# Reading the interface between a minibinder and YqfC

The target was the putative sporulation protein YqfC from Eubacteriales, possibly one domain of it: MNVPGDVLYGDVLVRLSGNREAIIENYKGILLYTPEEIAVACKKFTLRFCGEHMHIQYFSGSDMKVIGTIETITYVSNGDLCF

The starting design was a 72-residue minibinder: NNYYKKASKKERRQFIQMFKLLLKYWLREHGKPPLSEKKLQKTGEKFFDWFKYEYKGTQDIHDMMIDWIENN

Computed backbone of the complex, before any changes:
């Protein structure tokens, strides 16, 4: 299926370089931002990054780059994050 | 490459939200009292207004945020 709608409809895309780098495309927003946990709101779910010494090195538009030691990436239903 | 001089209202809002989350974390970790949402928003707007002219496209944005928080 070849739809030129990744800017308009796009599912989140995550590109990993080992466990040290993630580039996230088409995210909606940020819900949590600590060195141990970064939660990224997406259209259909939330991406939860857990690890150590993580931070967002840059972001622009709807893309961002997370660096650090990434241990888990979890798809979480919107609204299910604990505080 | 300074994308942020031309940031849309949505992009500015997302940037400021990220800063506010980091500032809340920083305050808690340093034993500082929490700020009201109004003060968090004003502080984030002040940071973004400075950041969009200071960012040269190569810096680590997290480090710029932490440095700014520590000096302001």
């Amino acid at each position: 299926m070849n739809v030129p709608g990744d800017v308009l409809y796009g599912d989140v895309l995550v590109r990993l370089s080992g466990n040290r780098e993630a580039i996230i495309e088409n995210y909606k927003g940020i819900l949590l931002y600590t060195p141990e946990e970064i939660a990224v709101a997406c259209k259909k779910f939330t991406l939860r990054f857990c690890g150590e010494h993580m931070h967002i090195q840059y972001f622009s538009g709807s893309d961002m780059k997370v660096i650090g030691t990434i241990e888990t990436i979890t798809y979480v239903s919107n609204g299910d994050l604990c505080f | 490459n300074n994308y942020y001089k031309k940031a849309s209202k949505k992009e500015r809002r997302q940037f400021i939200q990220m800063f506010k989350l980091l500032l809340k974390y920083w305050l808690r970790e340093h034993g500082k009292p929490p700020l009201s949402e109004k003060k968090l928003q004003k502080t984030g707007e002040k940071f973004f207004d400075w950041f969009k002219y200071e960012y040269k496209g190569t810096q680590d944005i997290h480090d710029m945020m932490i440095d700014w928080i520590e000096n302001n």

The target site consisted of strands and adjoining loops, spanning Tyr27 to Glu36 and His55 to Ser62, with Ile67 nearby. The binder approached it with its first helix, its N-terminal loop and the entrance to its third helix.

Nothing here was measured; all structures and outcomes were predicted by computation. Each candidate was made from the running best, initially the starting design, and compared with it.

## The binder's loops and the entrance to helix 3

Candidate 1, p.Asp60Lys/p.Ile61Leu, scored below the starting design. Asp60, in the loop before helix 3, had hydrogen-bonded to target His55, whereas lysine touched only target Gln57. Leucine kept isoleucine's contact with target Phe59 but lost target Tyr58 and the backbone hydrogen bond to target Gln57. Either substitution could have been responsible.

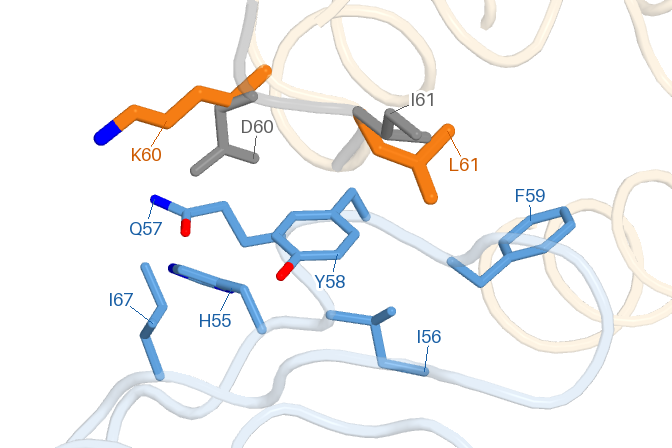
The p.Asp60Lys/p.Ile61Leu substitutions near target His55, Gln57, Tyr58 and Phe59, with old side chains gray, new ones orange and target residues blue. These views use one predicted model apiece and draw its polar contacts as dashes; only those that persist from model to model count as bonds in the text.

Candidate 2, p.Tyr4His in the N-terminal loop, scored about level with the running best and was not kept. Tyrosine's hydrogen bond to the backbone of target Phe59 disappeared, as did the contacts of binder Tyr3. A new backbone bond between binder His62 and target Ile56 may have compensated.

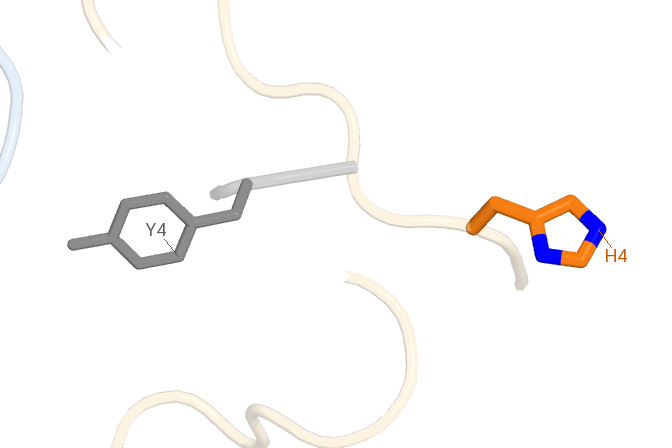
The p.Tyr4His substitution, with the old binder laid onto the new pose and no target residue close enough to draw.

## Helix 1 against the target's strands and loops

Candidate 3, p.Leu21Ile, was predicted to weaken binding. Leucine had lain along the target strand from Ile30 to Tyr33, but isoleucine missed target Leu31 and Leu32. The two are equally large, so branching nearer the backbone probably spoiled the fit.

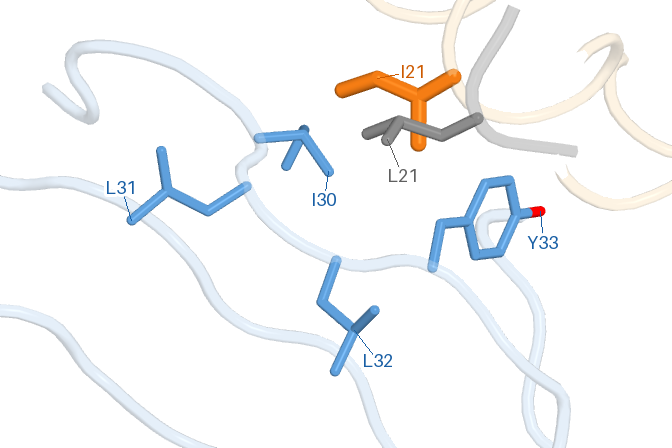
The p.Leu21Ile substitution beside target Ile30, Leu31, Leu32 and Tyr33.

Candidate 4, p.Phe15Leu, was superior by the score and became the running best. Both side chains touched target Phe59. Elsewhere, binder Gln17 gained a hydrogen bond to the backbone of target Ile30 and binder His62 settled against target Tyr33, while binder Tyr3 and Ile61 lost contacts. The smaller side chain may have let the helix sit more favorably.

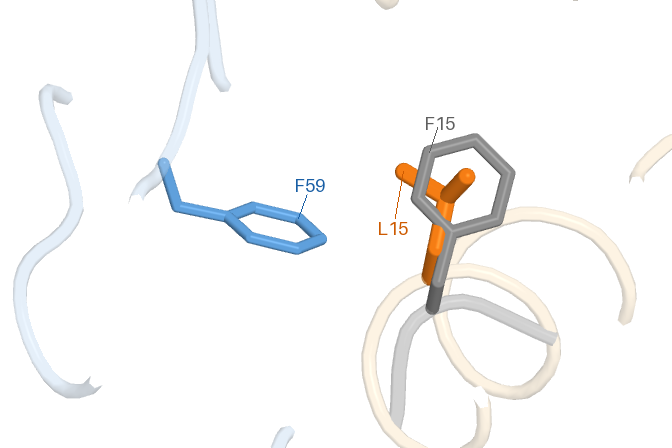
The p.Phe15Leu substitution beside target Phe59.

Candidate 5, p.Gln14Asp, was expected to enhance affinity and was carried forward. Like glutamine, aspartate hydrogen-bonded to target Tyr27 and touched target Phe59, though it lacked the bond to the backbone of target Lys28. Binder Met18 left target Ile30, but binder Lys10 now met target Lys28 and bonded to the backbone of target Gly61. The negative charge plausibly helped position Lys10, one helical turn away.

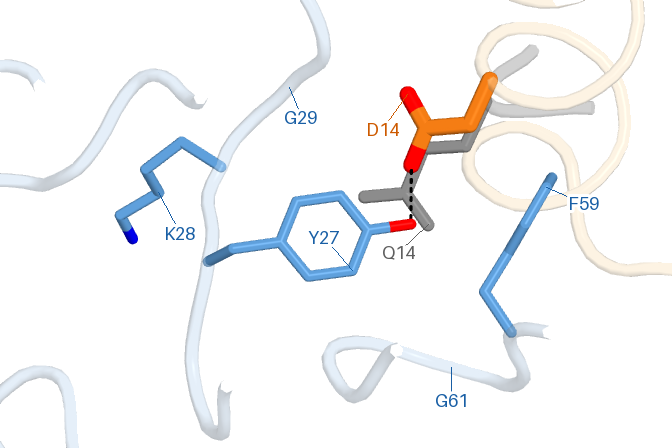
The p.Gln14Asp substitution among target Tyr27, Lys28, Phe59 and Gly61.

## Helices 2 and 3

Candidate 6, p.Lys39Glu in helix 2, left the score essentially unchanged and was set aside. Neither residue made lasting contact with the target, which probably explained why a charge reversal mattered so little.

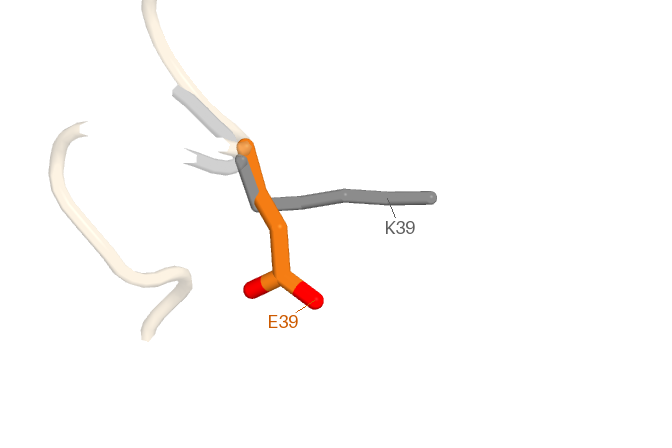
The p.Lys39Glu substitution, with no target residue close enough to draw.

Candidate 7, p.His62Asn in helix 3, was comparable by the score, so histidine stayed. Asparagine no longer rested against target Tyr33 but still hydrogen-bonded to it and touched target His55. A small amide apparently could do the ring's main job.

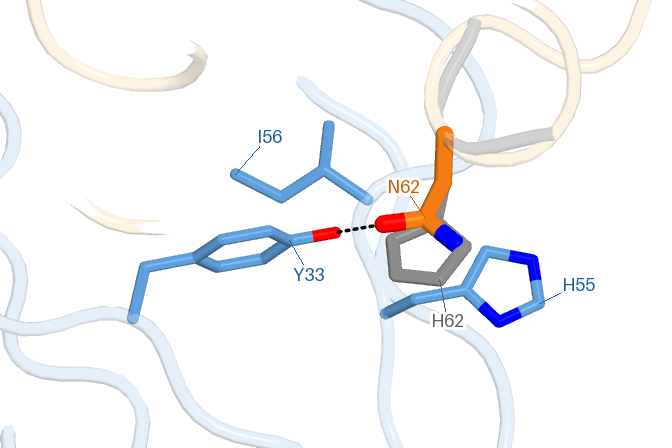
The p.His62Asn substitution near target Tyr33, His55 and Ile56.

## Around target Tyr33 and Tyr58

Candidate 8, p.Leu22Ile/p.Tyr55Ile, scored far below the running best. Position 22 still met target Tyr33, loop position 55 lost a glancing contact with target Tyr58, and binder Asp60 no longer rested against target His55. These modest changes did not explain so large a drop, and neither substitution was tested alone.

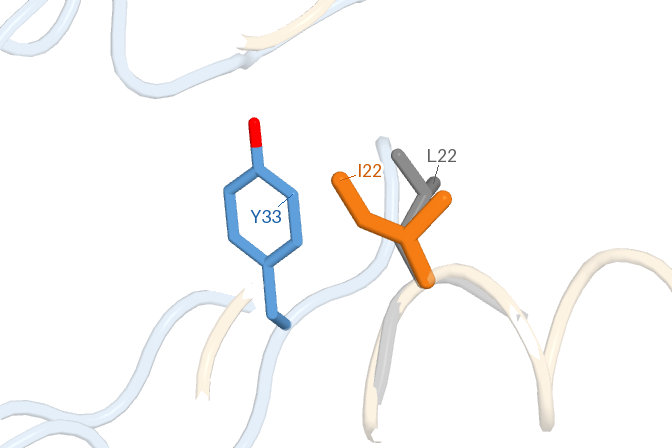
The p.Leu22Ile substitution beside target Tyr33.

Candidate 9, p.Leu21Tyr, was expected to reduce affinity. Tyrosine added a hydrogen bond to the backbone of target Leu31 but gave up target Ile30. The new bond seemingly could not make up for leucine's nonpolar fit.

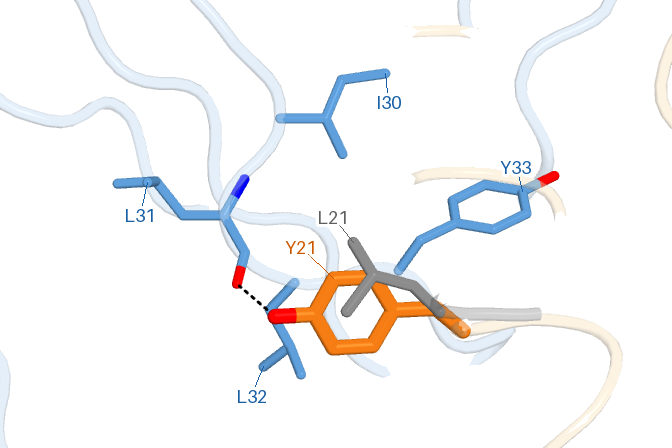
The p.Leu21Tyr substitution along target Ile30 to Tyr33.

Candidate 10, p.Leu21Phe, was inferior by the score. Phenylalanine touched the same target residues as leucine, so the contacts offered no explanation. Together with isoleucine and tyrosine, it suggested that this position depended on leucine's shape as well as its hydrophobicity.

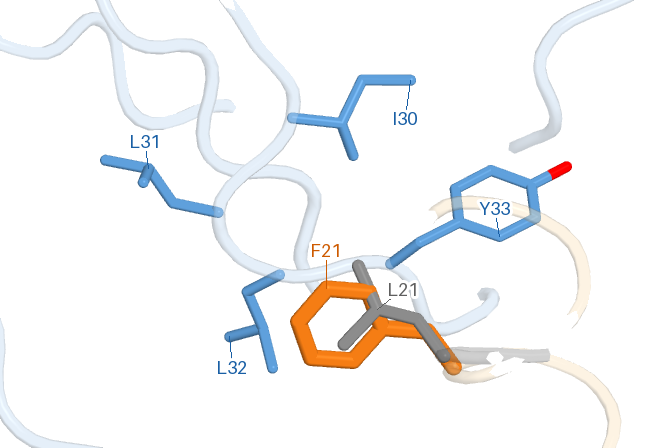
The p.Leu21Phe substitution along target Ile30 to Tyr33.

Candidate 11, p.Leu22Gly/p.Ile61Met, was predicted to strengthen binding, and both substitutions entered the running best. Glycine only grazed target Tyr33, where leucine had rested. Methionine kept the backbone bond to target Gln57 and spread the side-chain contact from target Tyr58 to its neighbors Gln57 and Phe59. Its flexible reach was a plausible cause, but the pairing left the credit unassigned.

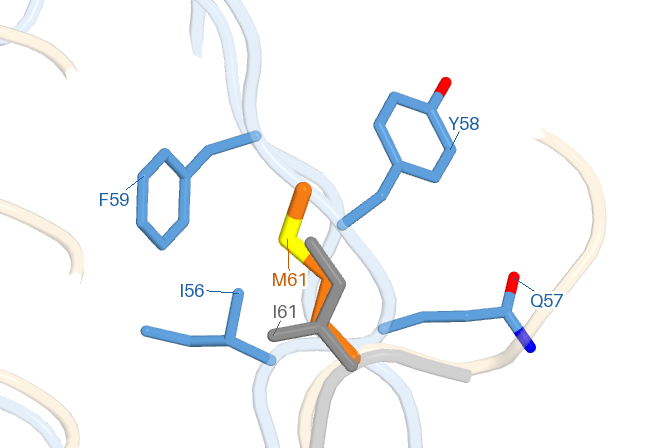
The p.Ile61Met substitution along target Ile56 to Phe59.

## The early turns of helix 1

Candidate 12, p.Asp14Met/p.His62Tyr, was far inferior by the score. Methionine reached target Gly29 and Ile30 but lost the hydrogen bond to target Tyr27, while the new tyrosine in helix 3 lost target Tyr33. Binder Lys10 also let go, and binder Glu11 lost its bond to target Ser60. Added nonpolar contact apparently did not repay the pair's polar losses.

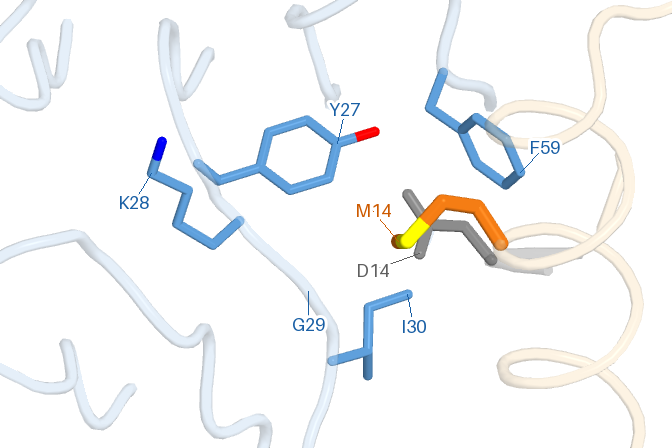
The p.Asp14Met substitution among target Tyr27, Gly29, Ile30 and Phe59.

Candidate 13, p.Asp14Gln, restored the original residue and scored below the running best. Glutamine touched target Tyr27 and Phe59, this time without the hydrogen bond. Binder Lys10 lost its contacts, and binder Arg13 its bond to the backbone of target Lys28, supporting the idea that aspartate organized its basic neighbors.

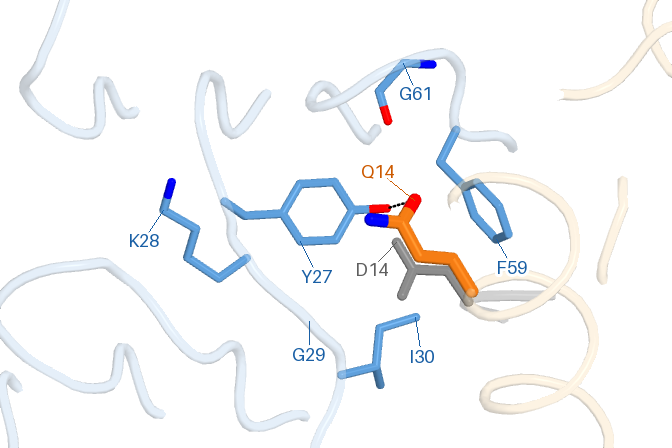
The p.Asp14Gln substitution among target Tyr27, Lys28, Phe59 and Gly61.

With p.Lys10Tyr, candidate 14 was predicted to weaken binding. Lysine had spanned target Lys28 and the backbone of target Gly61; tyrosine found no stable partner, and binder Glu11 lost its bond to target Ser60. A rigid ring probably could not follow lysine's path.

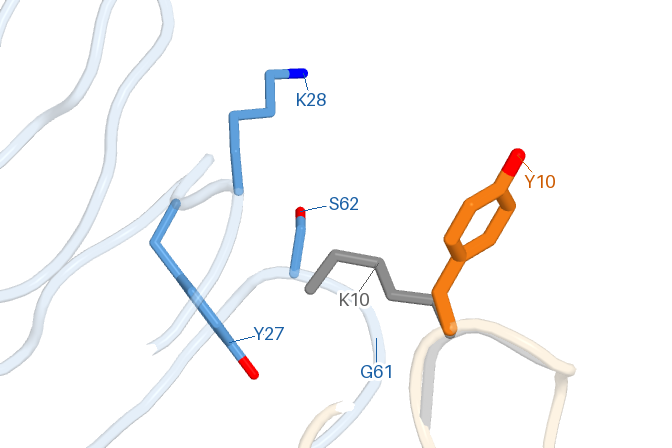
The p.Lys10Tyr substitution near target Tyr27, Lys28, Gly61 and Ser62.

Candidate 15, p.Gln17Ile, scored on a par with the running best and was not adopted. Isoleucine still touched target Ile30 but lost the bond to its backbone, and binder Leu21 slipped off that residue. The hydrogen bond therefore looked dispensable.

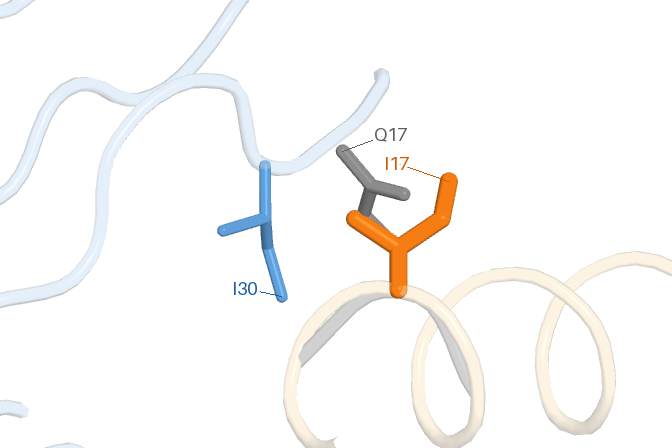
The p.Gln17Ile substitution beside target Ile30.

## Across the site, from target His55 to Tyr27 and Pro35

Candidate 16, p.Asp60Tyr, was inferior by the score. Tyrosine abandoned target His55, instead hydrogen-bonding to target Gln57 and touching target Ile67, while binder His62 gained a backbone bond to target Ile56. As with lysine earlier, losing the link between carboxylate and histidine may have been costly.

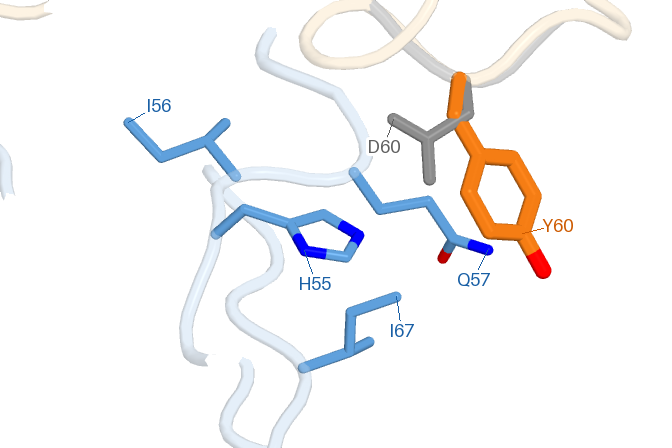
The p.Asp60Tyr substitution near target His55, Ile56, Gln57 and Ile67.

Candidate 17, p.Asp14Leu, was expected to reduce affinity. Leucine added contact with target Gly29 but could not hydrogen-bond to target Tyr27. Binder Lys10 again disengaged, and binder Glu11 lost its bond to target Ser60, pointing once more to a polar network built around aspartate.

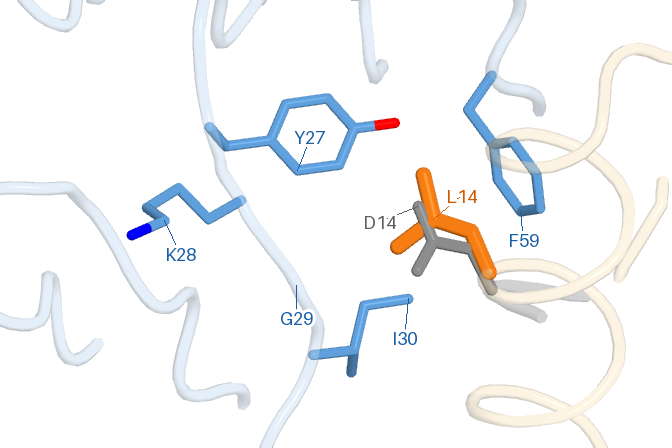
The p.Asp14Leu substitution among target Tyr27, Gly29 and Phe59.

Candidate 18, p.Tyr25Arg late in helix 1, was predicted to weaken binding greatly. Arginine kept tyrosine's contacts with target Thr34 and Pro35, reached target Tyr33 and bonded to the backbones of target Thr34 and Met54, although binder Glu11 and Gln17 lost contacts. This hardly explained the size of the drop; perhaps a flexible, charged group covered the proline less well than a flat ring.

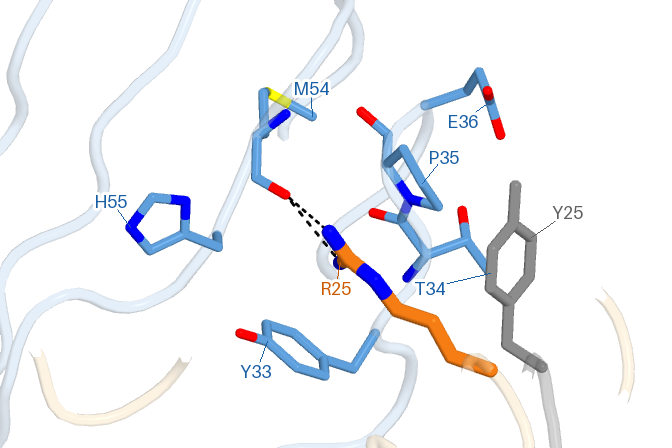
The p.Tyr25Arg substitution near target Tyr33, Thr34, Pro35 and Met54.

Candidate 19, p.Met61Tyr, scored far below the running best. Tyrosine retained the backbone bond and target Phe59 but no longer lay against target Gln57 and Tyr58. New contacts from binder Met18, Leu21 and Met65 did not compensate. The bulky ring was probably unable to follow the strand as methionine had.

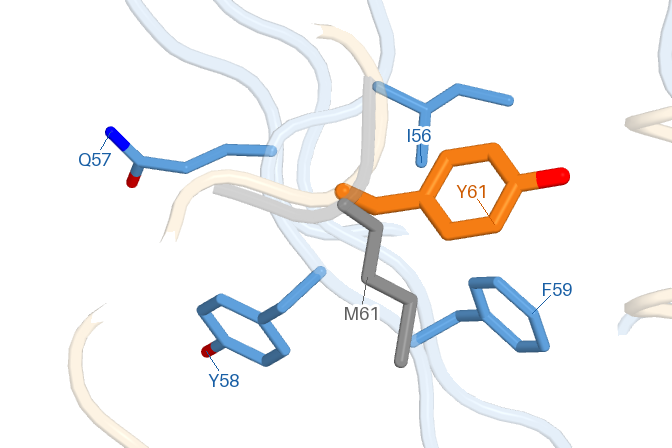
The p.Met61Tyr substitution along target Ile56 to Phe59.

## The whole interface

The overall best was candidate 11, which carried p.Gln14Asp/p.Phe15Leu/p.Leu22Gly/p.Ile61Met. It scored far above the starting design, and its interface was predicted with confidence.

Its sequence was: NNYYKKASKKERRDLIQMFKLGLKYWLREHGKPPLSEKKLQKTGEKFFDWFKYEYKGTQDMHDMMIDWIENN

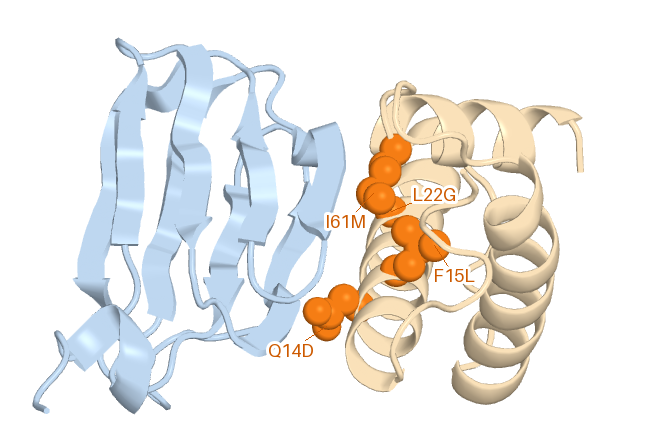
The final complex, with the target pale blue, the binder pale orange and the side chains that differ from the start as orange spheres.

The predictions favored a polar patch early in binder helix 1, with Asp14 bonding to target Tyr27 and Lys10 reaching target Lys28 and Gly61. Further along, they favored Leu15 against target Phe59, Leu21 along the target's Ile30 to Tyr33 strand, and Tyr25 over target Pro35. Binder Met18 also sat in this interface but was never varied. At the entrance to helix 3, they favored Asp60 facing target His55, a flexible Met61 along target Gln57 to Phe59 (introduced together with binder Gly22), and histidine or asparagine at position 62 to bond with target Tyr33.

The substitutions tried at binder positions 4, 17 and 39 mattered little. The predictions disfavored uncharged replacements at 14, aromatic or beta-branched side chains at 21, arginine at 25, and tyrosine at 10, 60 or 61, even where these brought new contacts.